# Tuning a nanobody against a DjlA domain protein

The surface this nanobody covers is mostly helical, with adjoining loops, and mixes hydrophobic side chains with charged ones. It belongs to a co-chaperone DjlA N-terminal domain-containing protein from Fulvivirga.

Target sequence: MKDNPHLNILVQLAKIDGETDSAELELIRQIGASSNVSPEDIDEIIATTAAEDSIPSLEHLSAGEKVELMSNLVLVMKIDGRIHKEEMKFCMKVLKKLGYDEDALFDLVSTTFIDPQQEISKEDIKERAKKYLKK

Starting nanobody: QWQLVESGGGLVQAGGSLRLSCTASGFADWMHYQGWYRQTAGNEREWVALIPYSATLWYADSVKGRFTISRDNAKNTVYLQMNSLKPEDTAVYYCTALSDITAKWMHPYWGQGTPVTVSS

Computed backbone of the complex, before any changes:
């Protein structure tokens, strides 16, 4: 199995409810490609990562990498315009490992999802996540 | 069909107090998260206070110690008690909720907003 904690966590999120949405997988593929991961390695990660796998170590991540992962989790969770309860629970576990307050997730998800424009950009999500990463 | 109705906004002098109310009506009585959000002129909306299902209250740093969120389940109403108000608290205050649609899914709901003006 390829070790890519960022992509592994996103795939775990996408699989947590036992169903895999094609829009979530497409977003994960785009994220992997933008990080110079080959399509073949992305396919292998998707195929071999199980929702019940342990969450990889995140201790090595820089502040910027934590913000990037947080923003991608929010984007994957909201892609279909609905909030899945099990995905929310999974994201809370990841955010604890990243050092975020659990209440920060509720703020970010509610703000980015409930925003009446529904066009909040990844950069907006990242700016909000920075507020909660360092207190 | 869900409806969230805010009330209690208005004009108040700095240092004063207001209590906002948000009453939910409709067939869906179960809510996971309720809270208050505000938007000042020229700025993005921000969360003010949140009551999650687990009852661990959350407050934005700018309002901690001055604002208190509470819930009356019998009236299906959430309150925001705002004390020691400052001009920078001037905003439109929105009630929001995340509520069940099915066993797996939640959807967000918003009220129409209640304006609060704090004069110096």
């Amino acid at each position: 199995m390829k070790d890519n904690p960022h992509l592994n966590i996103l795939v775990q999120l996408a699989k947590i409810d036992g169903e895999t949405d094609s829009a979530e997988l497409e977003l994960i593929r785009q994220i992997g490609a933008s990080s110079n991961v080959s399509p073949e390695d992305i396919d292998e990660i998707i195929a071999t990562t199980a929702a019940e796998d342990s969450i990889p170590s995140l201790e090595h991540l820089s502040a910027g990498e934590k913000v990037e992962l947080m923003s991608n989790l929010v984007l994957v969770m909201k892609i279909d315009g609905r909030i899945h309860k099990e995905e929310m629970k999974f994201c809370m576990k990841v955010l604890k490992k990243l050092g975020y307050d659990e209440d920060a997730l509720f703020d970010l998800v509610s703000t980015t999802f409930i925003d009446p424009q529904q066009e909040i950009s990844k950069e907006d999500i990242k700016e909000r996540a920075k507020k909660y990463l360092k207190k | 069909q869900w409806q969230l109705v805010e009330s209690g906004g208005g004009l108040v002098q700095a240092g004063g107090s207001l209590r906002l109310s948000c009453t939910a009506s409709g067939f869906a009585d179960w809510m996971h998260y309720q809270g208050w959000y505000r938007q000042t002129a020229g700025n993005e909306r921000e969360w003010v206070a949140l009551i999650p299902y687990s009852a661990t209250l959350w407050y934005a740093d700018s309002v901690k110690g001055r604002f208190t969120i509470s819930r009356d389940n019998a009236k299906n109403t959430v309150y925001l008690q705002m004390n020691s108000l400052k001009p920078e608290d001037t905003a439109v205050y929105y009630c929001t909720a995340l509520s069940d649609i099915t066993a797996k899914w939640m959807h967000p709901y918003w009220g129409q907003g209640t304006p609060v003006t704090v004069s110096s």

All structures and binding changes here are computed predictions, not measurements. Numbering runs sequentially along each chain and follows no antibody scheme. Edits are always in the binder, and each mutant is built from and compared with the best design so far.

## Y33F, D100E and M106E

Will the target be bound less tightly after Y33F in the CDR1 loop, with D100E and M106E in CDR3?

Yes, less tightly, by prediction. Neither this mutant nor the start has a reliable placement on the target, so contacts cannot explain why. The edits are dropped.

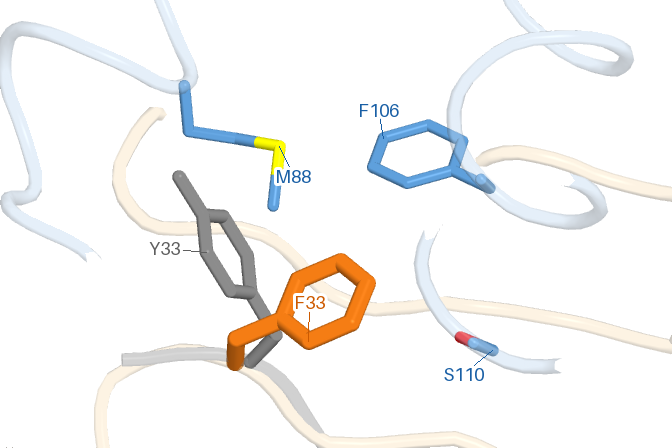
Y33F near target Met88, Phe106 and Ser110, with the old binder laid onto the new pose (old side chain gray, new orange, target residues blue). Dashes in these pictures mark polar contacts in a single prediction; the discussion ignores those that don't recur across predictions.

## K104R

What consequence does K104R in CDR3 have for binding?

Essentially none is predicted. Arginine preserves the positive charge, the pose remains uncertain, and the starting design stays.

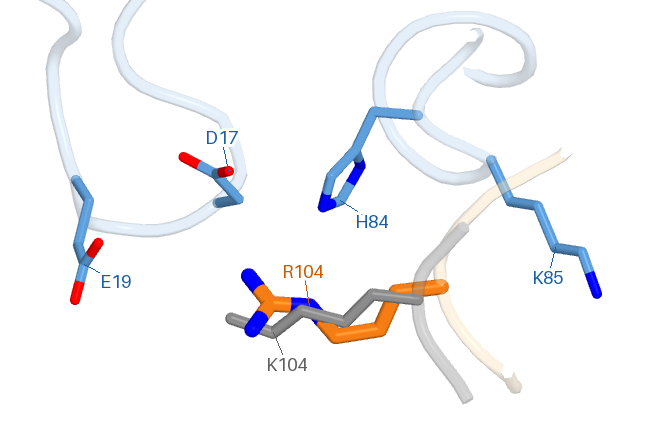
K104R beside target Asp17, Glu19, His84 and Lys85.

## A103V

Plainly, does A103V in CDR3 help or harm binding?

Neither, really, in the prediction. The larger, branched side chain yields no dependable pose and is not kept.

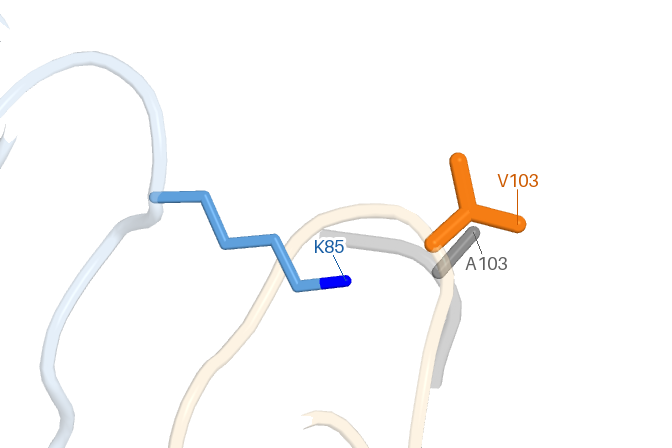
A103V beside target Lys85.

## D100Y

Does D100Y improve recognition of the target?

No, predicted recognition worsens. An aromatic ring replaces a negative charge, but there are no trustworthy contacts to interpret. The binder keeps Asp100.

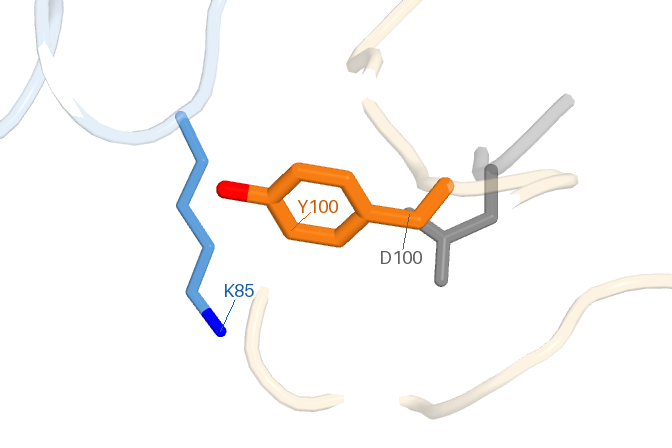
D100Y beside target Lys85.

## H107Q

If we swap in H107Q in CDR3, does the binder hold on any differently?

Yes, it is predicted to hold on better, and this becomes the best design so far. A credible pose emerges, yet the glutamine only grazes target Arg82. Its benefit may therefore be indirect, perhaps through the loop's shape.

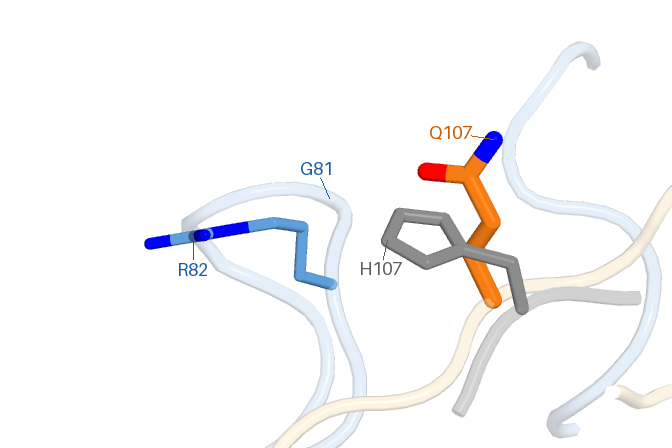
H107Q beside target Gly81 and Arg82.

## P52Y, K104Y and M106F

Does P52Y in CDR2, together with K104Y and M106F, impair binding?

Yes, modelled binding is impaired, and the edits are discarded. Beforehand, binder Pro52 rests against target Phe106. Binder Lys104 and Met106 form backbone-to-backbone hydrogen bonds with target Lys85 and Ile83, respectively, and the methionine nestles against target Ile83, Lys85 and Met88. The mutant's placement is uncertain. Its new rings may crowd the interface, but none can be singled out.

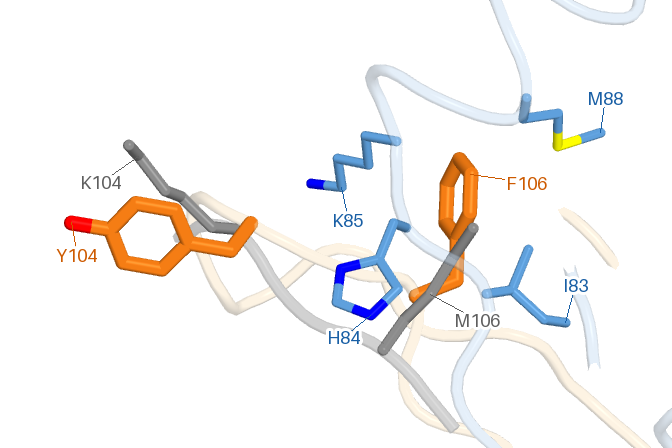
M106F and K104Y beside target Ile83, His84, Lys85 and Met88.

## P108V

Will the target be bound less tightly after P108V in CDR3?

No, tighter binding is predicted, and the edit is carried forward. Proline only brushes target Ile83 and Phe113, whereas valine sits against target Val109, Ser110 and Phe113. Its branched hydrocarbon seems to suit this largely hydrophobic patch. Elsewhere, binder Arg45 gains a backbone hydrogen bond to target Arg128, and binder Asp100 settles against target Lys85.

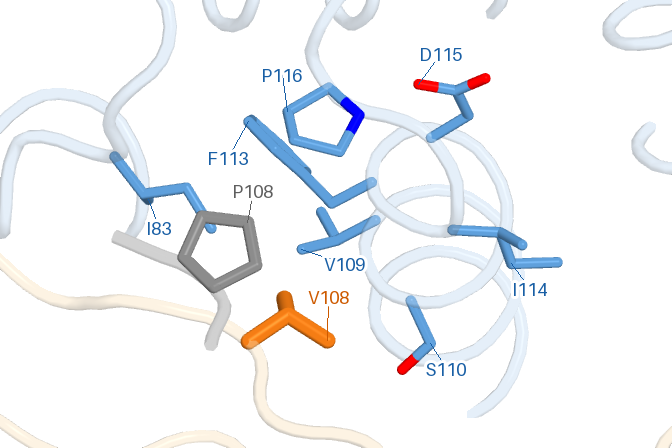
P108V amid target Ile83, Val109, Ser110, Phe113 and Ile114.

## Y33F

What consequence does Y33F alone have for binding?

Predicted binding becomes far weaker, so tyrosine stays. It lies against target Phe106 and hydrogen-bonds to target Ser110, while phenylalanine makes no lasting contact. Binder Trp58 also loses touch with target Glu102. Since only a hydroxyl is removed, that group probably helps seat the ring in this design.

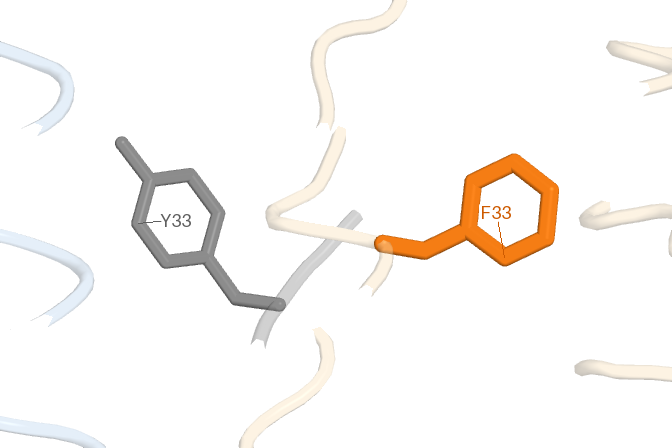
Y33F, with the old binder laid onto the new pose.

## Y33H, T96P and K104M

Do Y33H, T96P and K104M together help or harm binding?

They greatly harm predicted binding and are dropped. The binder no longer has a reliable pose. Histidine may not reproduce the tyrosine's contacts, and proline could distort the base of CDR3, where binder Thr96 only skims target Ser110. These effects cannot be separated from that of K104M.

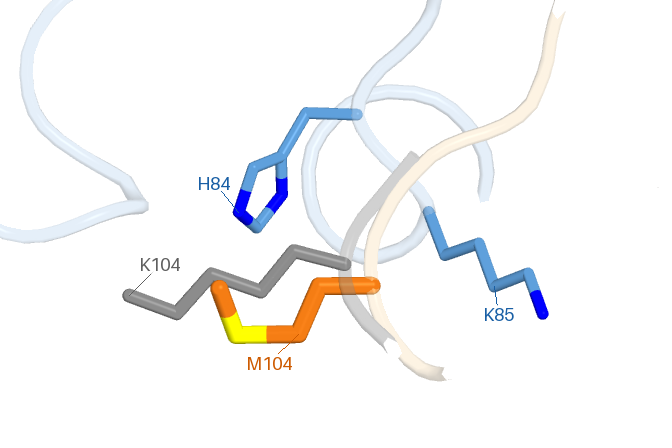
K104M beside target His84 and Lys85.

## W58K, A103P and W105Y

Does W58K in CDR2, with A103P and W105Y in CDR3, improve recognition?

Yes, predicted recognition improves, and all three join the best design so far. Binder position 58 trades packing against target Glu102, Asp103 and Phe106 for a salt bridge to target Asp101, a plausible fit for lysine beside this acidic stretch. Binder Pro103 keeps alanine's backbone hydrogen bond to target Lys85 and may stiffen the loop. The smaller Tyr105 retains tryptophan's contacts with target Arg82 and His84, but not Asp80 and Ile83.

Elsewhere, binder Glu46 gains a salt bridge to target Lys131, binder Trp47 meets target Asp107, and binder Ser54 hydrogen-bonds to target Glu102, though binder Val108 leaves target Val109. No single edit can take the credit.

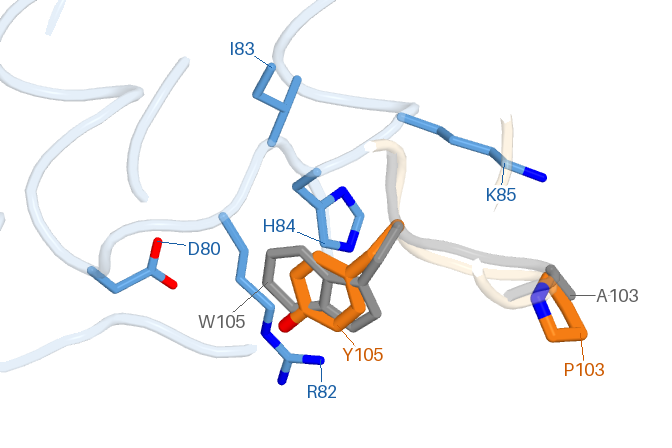
W105Y and A103P beside target Asp80, Arg82, Ile83, His84 and Lys85.

## M106Y

With M106Y swapped in, does the binder hold on any differently?

Yes, its predicted hold weakens, so methionine stays. Tyrosine keeps the backbone bond and still meets target Ile83, Lys85 and Met88, but binder Asp100 stops packing against target Lys85. A rigid ring may fit less comfortably than a flexible chain.

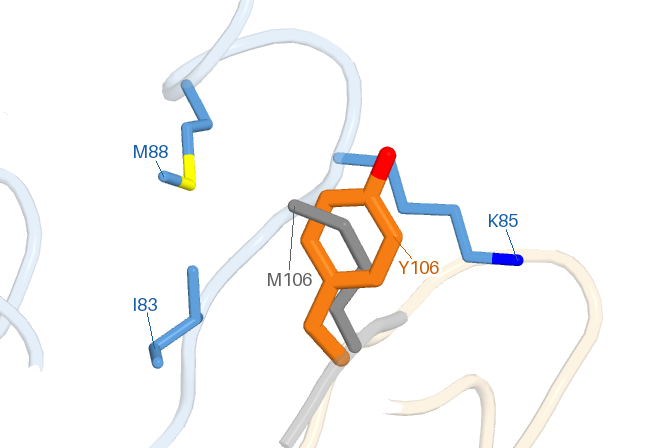
M106Y beside target Ile83, Lys85 and Met88.

## P52Y, K104R and M106Y

Do P52Y, K104R and M106Y impair binding?

Yes, predicted binding is severely impaired, and the mutant is set aside. Binder Arg104 adds salt bridges to target Asp17 and Glu19, while binder Tyr106 keeps methionine's partners. However, binder position 52 shifts from target Glu102 to Phe106, and binder Ser54 and Pro103 lose their hydrogen bonds to the target. New salt bridges evidently do not guarantee a net gain.

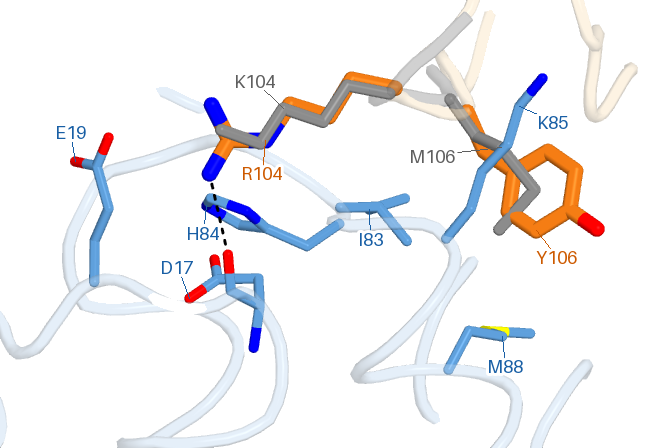
M106Y and K104R beside target Asp17, Glu19, Ile83, Lys85 and Met88.

## L50G, D100I and Y105N

Will the target be bound less tightly after L50G in CDR2, plus D100I and Y105N?

Yes, far less tightly, by prediction, and none is kept. The pose becomes uncertain. Isoleucine cannot supply aspartate's salt bridge to target Lys85, and asparagine lacks the ring that lies against target Arg82 and His84. Binder Leu50 has only glancing contact with target Asp103, but glycine could loosen CDR2. Any of these may contribute.

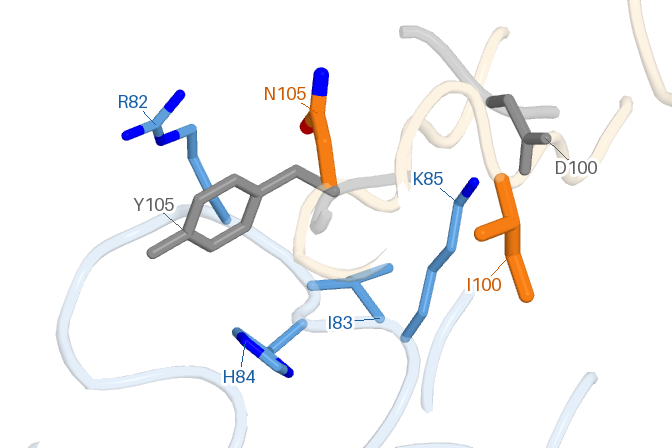
Y105N and D100I near target Arg82, Ile83, His84 and Lys85, with the mutant laid onto the earlier design's pose.

## M106F

What consequence does M106F alone have for binding?

Computed binding becomes weaker, so the edit is dropped. Phenylalanine preserves methionine's contacts. Binder Tyr33 gains a hydrogen bond to target Glu102, while binder Trp47 parts from target Asp107. Taken with M106Y, this suggests that the ring itself fits less well, with or without a hydroxyl.

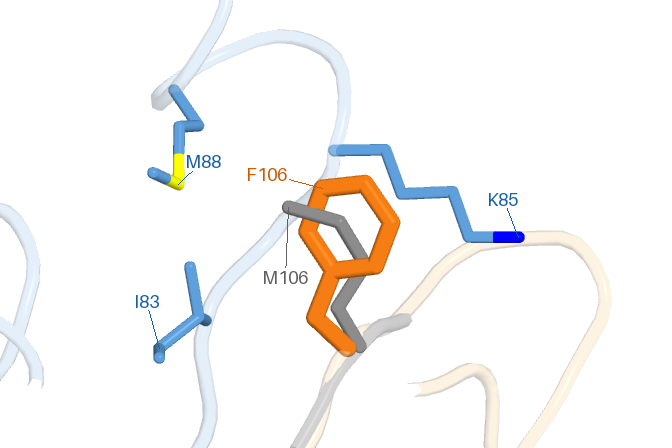
M106F beside target Ile83, Lys85 and Met88.

## I101N, P103A and V108I

Do the CDR3 edits I101N, P103A and V108I help or harm binding?

They harm predicted binding and are not kept. Binder Ile108 adds target Ile83 and Val109 to valine's partners, but binder Ala103 loses the backbone bond to target Lys85, and binder Asn101 gives up a faint contact with target Arg82. Binder Tyr33 reaches target Glu102 as binder Trp47 leaves target Asp107. The combination leaves isoleucine's own effect unknown.

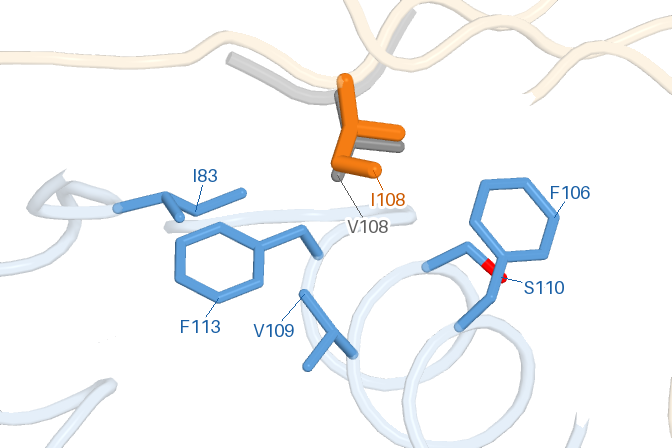
V108I amid target Ile83, Phe106, Val109, Ser110 and Phe113.

## Y33L, S54T and D100T

Do Y33L, S54T and D100T improve recognition?

No, predicted recognition worsens sharply, and the edits are dropped. Leucine still meets target Phe106, but binder Thr54 loses serine's hydrogen bond to target Glu102, and the neutral Thr100 loses the salt bridge to target Lys85. Binder Thr102 also loses its backbone bond to that lysine. These polar losses are a plausible cause, though no edit is isolated.

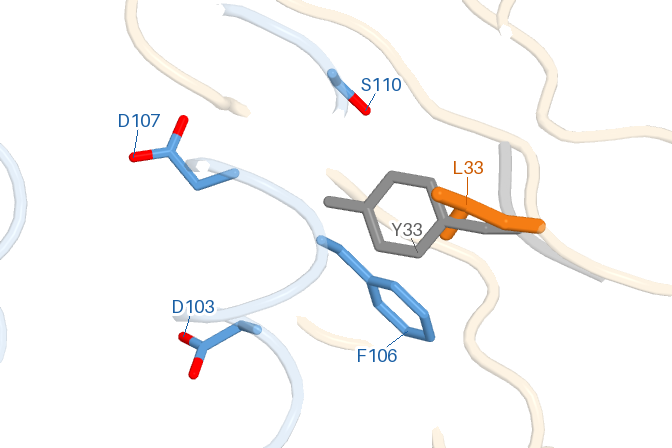
Y33L beside target Asp103, Phe106, Asp107 and Ser110.

## The design with W58K, A103P, W105Y, H107Q and P108V

The best design overall carries these five edits. It is predicted to bind far better than the start, with moderate confidence in the modelled interface.

Final sequence: QWQLVESGGGLVQAGGSLRLSCTASGFADWMHYQGWYRQTAGNEREWVALIPYSATLKYADSVKGRFTISRDNAKNTVYLQMNSLKPEDTAVYYCTALSDITPKYMQVYWGQGTPVTVSS

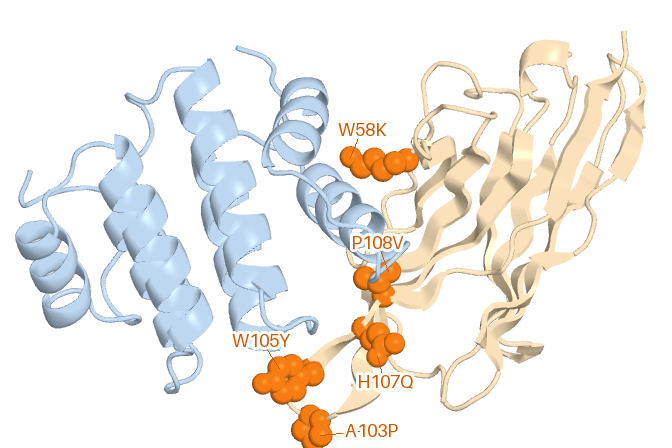
The whole final complex, with the target pale blue, the binder pale orange and side chains that differ from the start as orange spheres.

## What this target wants

The predictions favor a CDR3 that pairs its backbone with target Ile83 and Lys85. Around that pairing, the favored binder offers an acidic Asp100 to target Lys85, an aromatic Tyr105 to target Arg82 and His84, a flexible Met106 to target Ile83 and Met88, and a branched Val108 to target Ser110 and Phe113. Glutamine is preferred to histidine at binder position 107 despite making little contact.

Along the helices, the predictions favor binder Tyr33 against target Phe106, with Pro52, a small polar Ser54 and a positive Lys58 in CDR2 facing target Asp101 and Glu102. The evidence for CDR2 and Tyr105 comes only from combined edits. The unedited framework also carries the interface: its Glu44 and Glu46 meet the basic patch of target Arg128 and Lys131, while its aromatic Tyr37, Trp47 and Trp110 pack and hydrogen-bond around target Asp107 and Ser110.

In the binder, the predictions argue against putting rings at 106, removing the hydroxyl at 33, replacing Asp100, or adding contacts at the expense of existing hydrogen bonds to target Lys85 and Glu102.